Engineer: How does a helical binder grip a surface where arginines and aspartates sit beside histidines, aromatic rings and exposed valines? That is the problem on this Fur family transcriptional regulator from Pseudomonadota.

The target sequence is MNSPSFLARAEVLITETGSRLTGARVRVLGFLLAQQAAVTHHDIEGALGGAEKIDRVTLYRTLDWLVAQGLAHKMMSEDRVWRFRANESAAAHRQHAHFKCERCATMICLGGMAAAAKSLALPPGYRALEVEMTVKGLCPACA

The starting minibinder, of 83 residues, is SRAERERAKARIYQEYARLSDALMEEMIRRGDEFDRRFAEMRAAGASEEALEELAEEEREFKREMDRRADRLAKEFGERWERL

Here is the predicted structure of the unmutated complex.
Amino acid sequence: MNSPSFLARAEVLITETGSRLTGARVRVLGFLLAQQAAVTHHDIEGALGGAEKIDRVTLYRTLDWLVAQGLAHKMMSEDRVWRFRANESAAAHRQHAHFKCERCATMICLGGMAAAAKSLALPPGYRALEVEMTVKGLCPACA
Amino acid sequence: SRAERERAKARIYQEYARLSDALMEEMIRRGDEFDRRFAEMRAAGASEEALEELAEEEREFKREMDRRADRLAKEFGERWERL
């Protein structure tokens, strides 16, 4: 699942924080970088199983650490379940949009964050520093 | 009815997901506590034997968390199959 390019990108991002590389940090972030959608901790646990399995406690503490470093962010859907997504840069973190399926709770990142910020009709003298957008609807499998 | 069964399935899935997330948060909190305890013992010059005792306690904590997670998943699966 994790291609060498995603693992290498994870190593660069972690190193840029000045933090120690661990196998868990690299593998978890690499997996998140490869995803188009926000994923649950069950999704991550299932994908990283096998011979190089990361124990649950280490996995969840690694996720928490990634969020604390700004390398990932978490969001809570209406079903009260946390989902996680990688940040490839601090700028990407500040301007993002998500689609959420109201039926299956799938979440994906949408492009065009800068365009969404530009489309806001703010009063004179107001300046947006961050824009978050969630589009709610039905995904193709649920439509 | 079919509609009633689907609503029941959604409810038990949401309950399971919430309990799973709560368990994840407990694992994070208690894992952080173990790290603090290790750091304190090392700063105090604890023996390698004392540190190994704490390490075994941490391994048992991880096994306990795995057992609770597996039990939660099993109970959810049994409720799901009865619908």

Analyst: Charged groups need partners, while nonpolar ones need cover. Binder helix 1 runs past target Val81, Trp82, His41, Tyr60 and Arg61, and helix 2 meets target Asp55, Arg56 and Val57. All structures and binding changes here are computed, and none is confirmed by measurement. Each step is compared with the template, the best design so far.

Engineer: What happens with Ala69→Gly and Ala73→Lys, in binder helix 2?

Analyst: The pair is expected to enhance affinity and becomes the template. Ala69 rested against target Arg56, which glycine only grazes, while Lys73 reaches target His42 where alanine had no steady contact. Binder Asp66 gains hydrogen bonds with Arg56 involving both backbones, though binder Lys62 loses its salt bridge to target Asp55. Glycine may let Arg56 settle closer, but neither mutation can be credited alone.

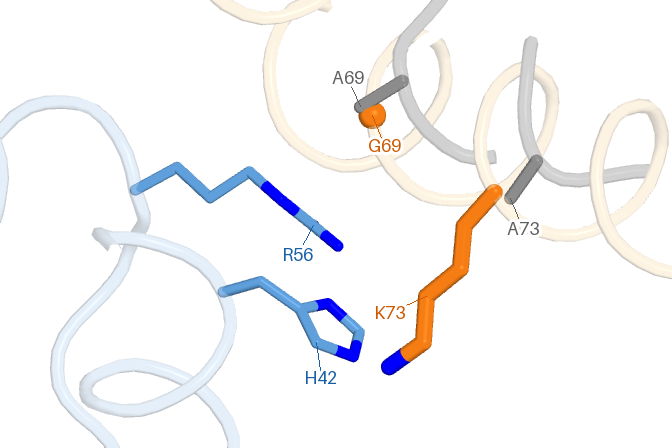
Ala69→Gly and Ala73→Lys near target His42 and Arg56, with old side chains gray, new ones orange and target residues blue. These views use one predicted model apiece and draw its polar contacts as dashes; only those that persist from model to model count as bonds in the text.

Engineer: And Ile28→Ala with Asp32→Gln, in helix 1?

Analyst: They are predicted to be strongly deleterious, leaving no reliable binding pose. Ile28 lay against target Tyr60, Arg61 and Asp64, and Asp32 formed a salt bridge with Arg61. The pair removes both bulk and charge, and either loss could matter.

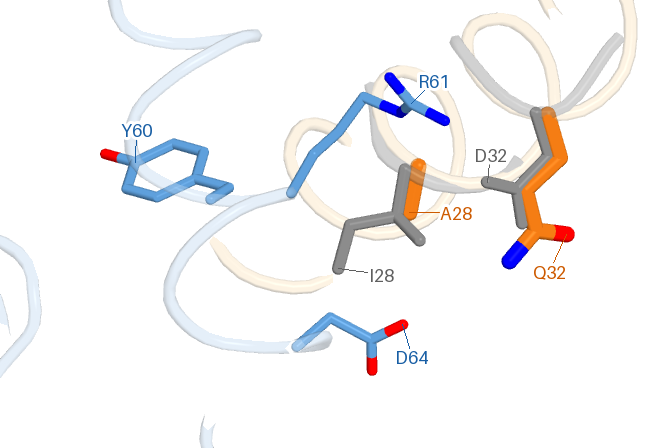
Ile28→Ala and Asp32→Gln, overlaid on the template's pose, near target Tyr60, Arg61 and Asp64.

Engineer: How about Ser20→Asn and Met24→Leu, earlier in that helix?

Analyst: This variant underperforms badly in silico and cannot be placed with confidence. Ser20 only brushed target His41, while Met24 nestled against His41 and Tyr60. Branched leucine may fit those rings less well than flexible methionine, or asparagine may crowd the histidine.

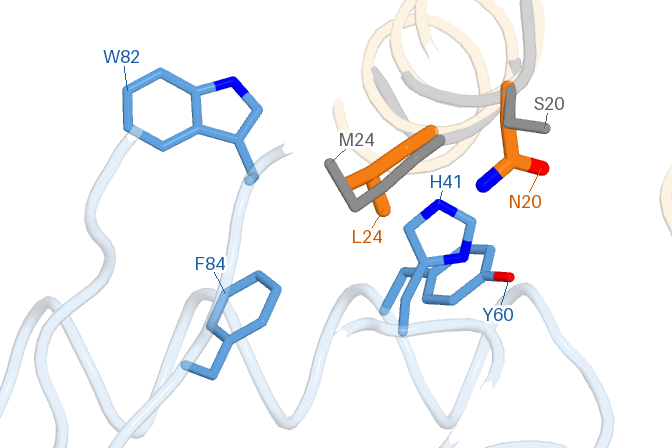
Ser20→Asn and Met24→Leu, overlaid on the template's pose, near target His41, Tyr60, Trp82 and Phe84.

Engineer: What about Glu25→Trp in helix 1 with Asp70→Gln in helix 2?

Analyst: These are expected to reduce affinity sharply, and no dependable complex emerges. Glu25 made only glancing contact with target Trp82, and Asp70 paired with target Arg56. A large indole may lack room, and neutral glutamine cannot keep the salt bridge.

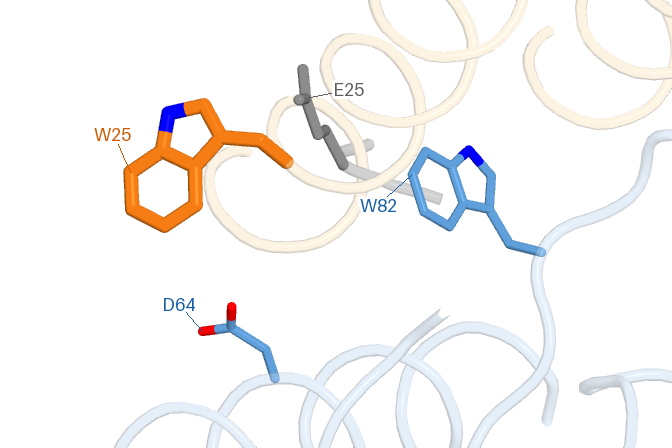
Glu25→Trp near target Asp64 and Trp82.

Engineer: Suppose the charge is reversed with Asp32→Arg alone?

Analyst: That is predicted to be neutral, so the template stays. The salt bridge to target Arg61 gives way to one with target Asp64. Binder Glu25 gains a hydrogen bond to target Trp82, while binder Ile28 loses contact with Arg61. With both charges nearby, position 32 can apparently pair with either.

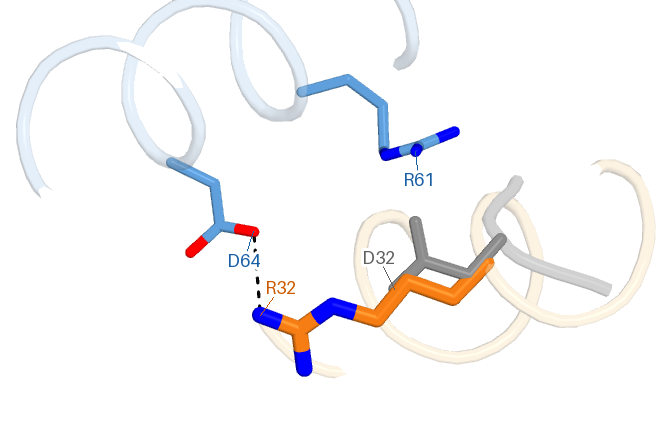
Asp32→Arg near target Arg61 and Asp64.

Engineer: And Asp32→Ala together with Lys62→Met?

Analyst: The combination is predicted to be very harmful, with no credible pose. Alanine can form neither salt bridge. In helix 2, Lys62 lay along target Asp55 and Val57, and methionine keeps similar length but drops the charge beside that aspartate. Which loss dominates is unresolved.

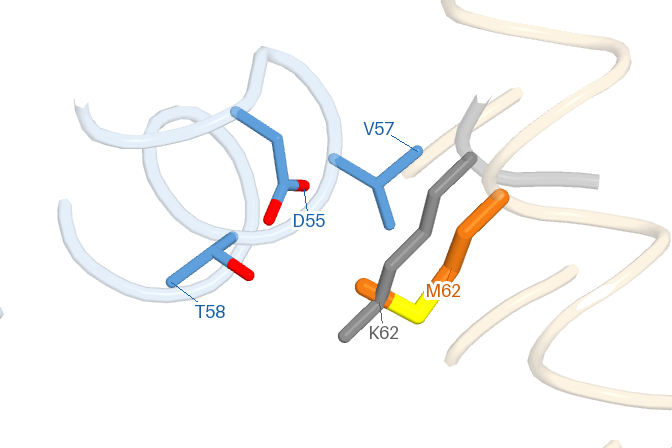
Lys62→Met near target Asp55, Val57 and Thr58.

Engineer: What does Asp66→Leu do in helix 2?

Analyst: It is expected to reduce affinity greatly, and the pose becomes uncertain. Asp66 touched target Asp55 and held Arg56 through a salt bridge and hydrogen bonds, including one to the target backbone. Leucine is similar in shape, but its side chain offers no polar bonds, which probably explains the loss.

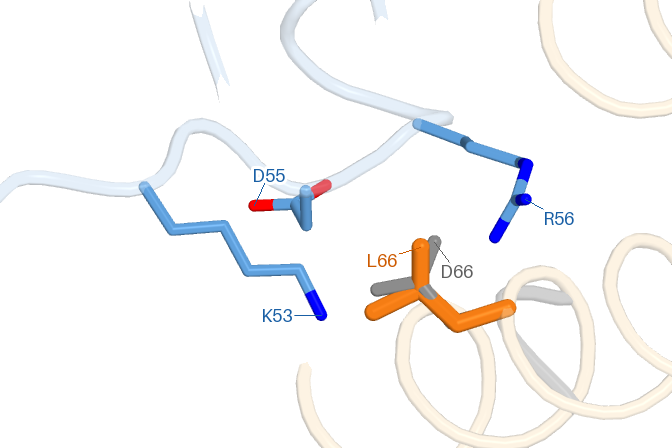
Asp66→Leu, overlaid on the template's pose, near target Lys53, Asp55 and Arg56.

Engineer: What of Gly31→Glu, in helix 1?

Analyst: A large loss of affinity is predicted, without a trustworthy pose. The Gly31 backbone made a hydrogen bond to target Arg61. Although glutamate complements arginine in charge, its side chain may obstruct so close an approach.

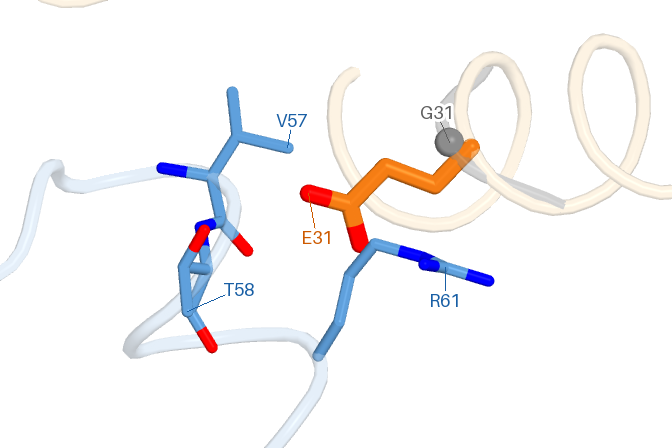
Gly31→Glu, overlaid on the template's pose, near target Val57, Thr58 and Arg61.

Engineer: How do Asp21→Ile and Asp66→Val fare?

Analyst: They underperform severely in silico, giving no settled complex. Asp21, in helix 1, lay against target Trp82. Valine, like leucine, removes the carboxylate that held target Arg56. That could suffice, so little can be concluded about Ile21.

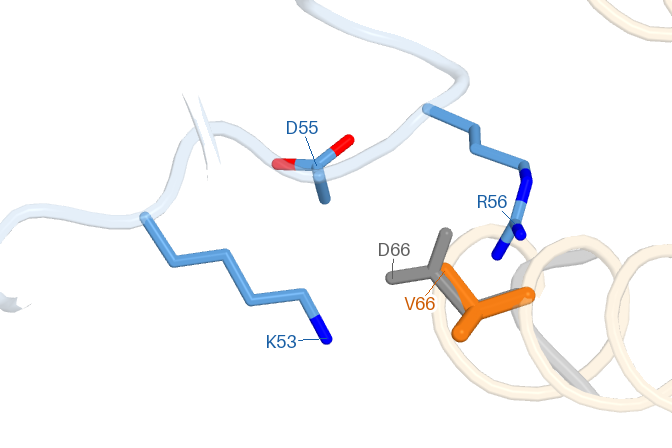
Asp66→Val, overlaid on the template's pose, near target Lys53, Asp55 and Arg56.

Engineer: And a small polar residue there, Asp66→Ser?

Analyst: It is predicted to be highly deleterious, again with no reliable pose. Serine can form hydrogen bonds, but it is shorter and uncharged. All three replacements suggest that target Arg56 needs aspartate's charge and reach here, beyond mere polarity.

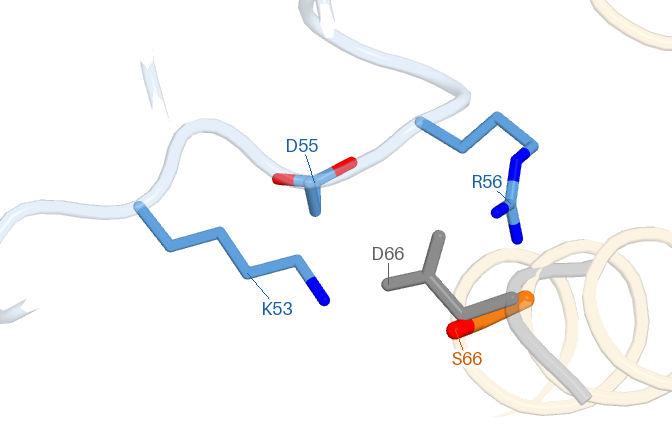
Asp66→Ser near target Lys53, Asp55 and Arg56.

Engineer: What comes of Ser20→Thr?

Analyst: This mutation is predicted to be beneficial and joins the template. Where serine skimmed target His41, threonine sits against it, plausibly because of its extra methyl group. Binder Tyr13 gains a hydrogen bond to target Thr40, and binder Gln14 gains one to the backbone of target Asp79, although binder Ile28 slips off target Tyr60.

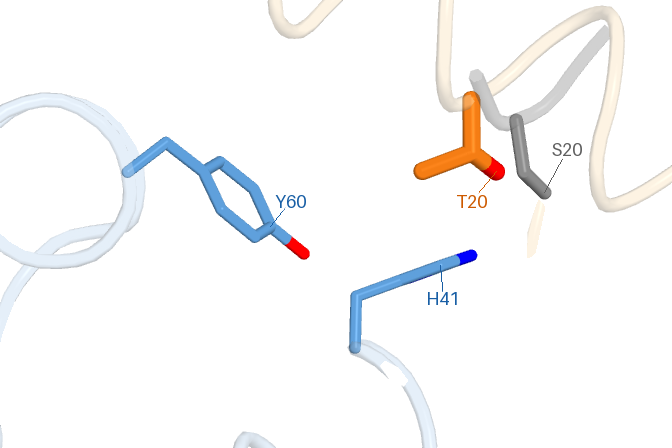
Ser20→Thr near target His41 and Tyr60.

Engineer: Then Thr20→Asp with Ile28→Ala?

Analyst: That pair is expected to reduce affinity drastically and yields no convincing pose. Aspartate replaces threonine's contact with target His41 with a charge, and alanine gives up the bulk that met target Arg61 and Asp64. Both variants containing Ala28 fare poorly, but each carries another mutation.

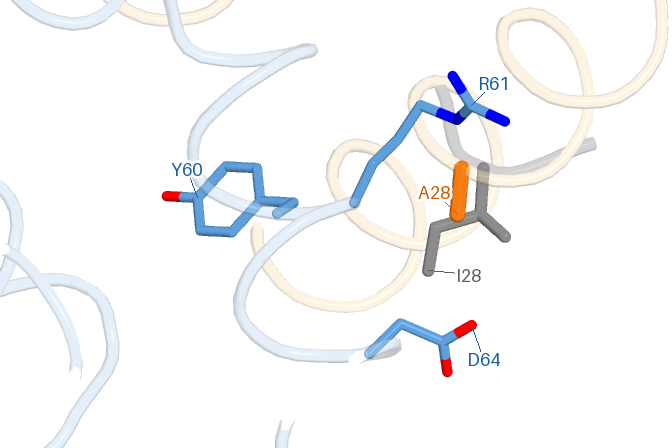
Ile28→Ala, overlaid on the template's pose, near target Tyr60, Arg61 and Asp64.

Engineer: What about Ala17→His and Met27→Gly, both in helix 1?

Analyst: The variant outperforms the template in silico and replaces it. Ala17 touched only target Val81, whereas the histidine ring also covers target Thr40 and His42. Met27 lay across target Arg56, Val57 and Tyr60, while glycine has just faint contact with Val57 and Arg61. Binder Thr20 gains a hydrogen bond to target His41, binder Asp21 settles against target Trp82, and binder Tyr13 switches its hydrogen bond from Thr40 to target Arg83. The ring may outweigh the lost methionine, or glycine may help the helix seat itself.

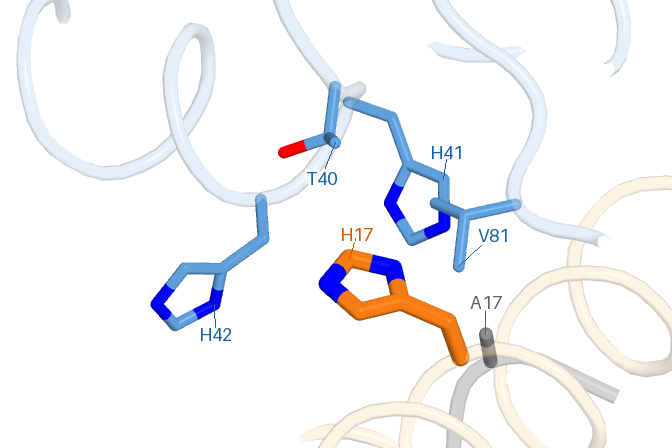
Ala17→His near target Thr40, His41, His42 and Val81.

Engineer: And Arg2→Gln with Asp21→Glu?

Analyst: They are predicted to be harmless but no help, and are not kept. Binder position 2 has no steady target contact either way. The longer Glu21 stays against target Trp82 and trades a hydrogen bond to target His41 for a salt bridge with target Lys74, apparently an even exchange.

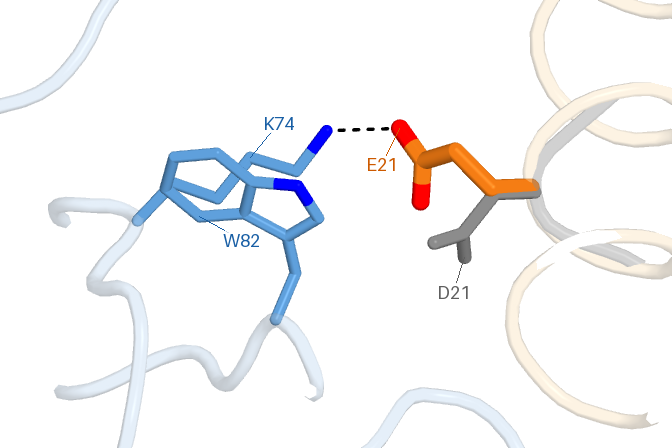
Asp21→Glu near target Lys74 and Trp82, with the old binder overlaid on the new pose.

Engineer: What if His17→Ala and Thr20→Ser restore those starting residues?

Analyst: The reversal is predicted to be harmful. Ala17 retains only target Val81, and Ser20 loses threonine's hydrogen bond and snug contact with target His41. Binder Tyr13 also lets go of target Arg83, and binder Lys73 of target His42. This supports His17 and Thr20 together, without isolating the histidine.

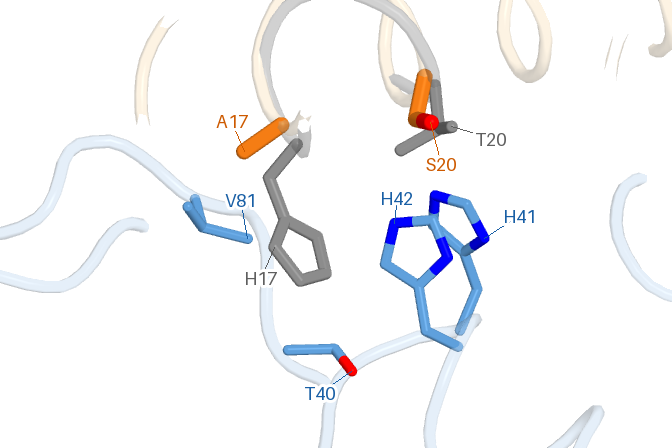
His17→Ala and Thr20→Ser near target Thr40, His41, His42 and Val81.

Engineer: How about Met24→Asp and Ile28→Lys?

Analyst: They are expected to reduce affinity steeply, with no well-defined complex. Met24 covered target His41, Tyr60 and Phe84, and Ile28 covered target Tyr60, Arg61 and Asp64. Putting charges into this largely aromatic patch probably costs both hydrophobic contact and hydration.

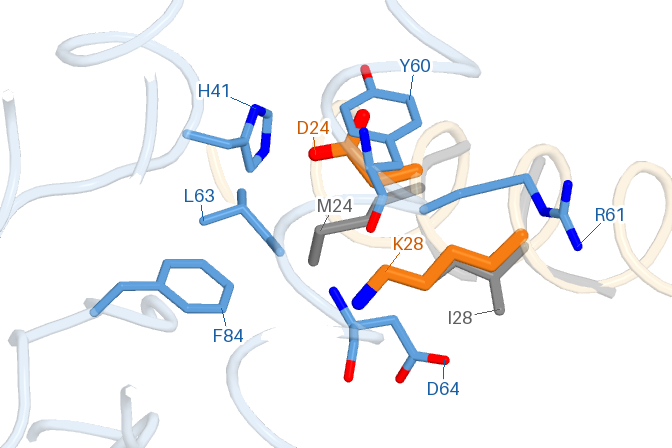
Met24→Asp and Ile28→Lys, overlaid on the template's pose, near target His41, Tyr60, Arg61, Asp64 and Phe84.

Engineer: Which design is best overall?

Analyst: The template carrying Ala17→His, Ser20→Thr, Met27→Gly, Ala69→Gly and Ala73→Lys far outperforms the start in silico, with a confidently predicted interface.

Its sequence is SRAERERAKARIYQEYHRLTDALMEEGIRRGDEFDRRFAEMRAAGASEEALEELAEEEREFKREMDRRGDRLKKEFGERWERL

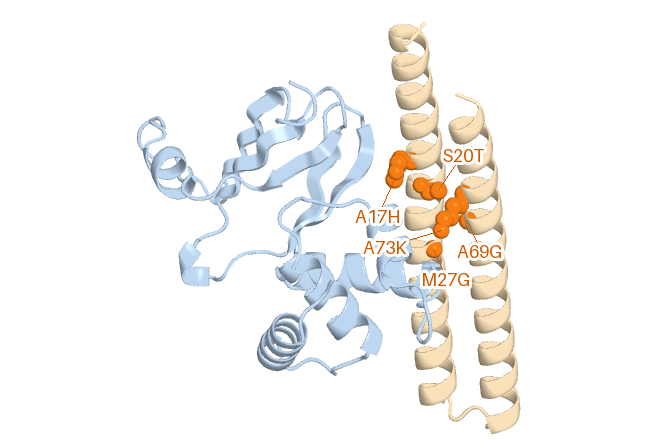
The final complex, with the target pale blue, the binder pale orange and side chains that differ from the start as orange spheres.

Engineer: So what does this target want from a binder?

Analyst: On binder helix 1, the predictions favor threonine at 20 against target His41, and His17, introduced with Gly27, across target Thr40, His42 and Val81. They favor hydrophobic Met24 and Ile28 around target Tyr60, though those positions change only in pairs. Position 21 accepts either acid beside target Trp82, and position 32 accepts aspartate or arginine.

On helix 2, they favor Asp66 on target Arg56, supported by Asp70, along with the Gly69 and Lys73 pair. Binder Phe61, Lys62 and Met65 cover target Val57.

The clearest things to avoid, by these predictions, are uncharged replacements for Asp66 and glutamate in place of Gly31. Putting charges at both 24 and 28 is also strongly disfavored.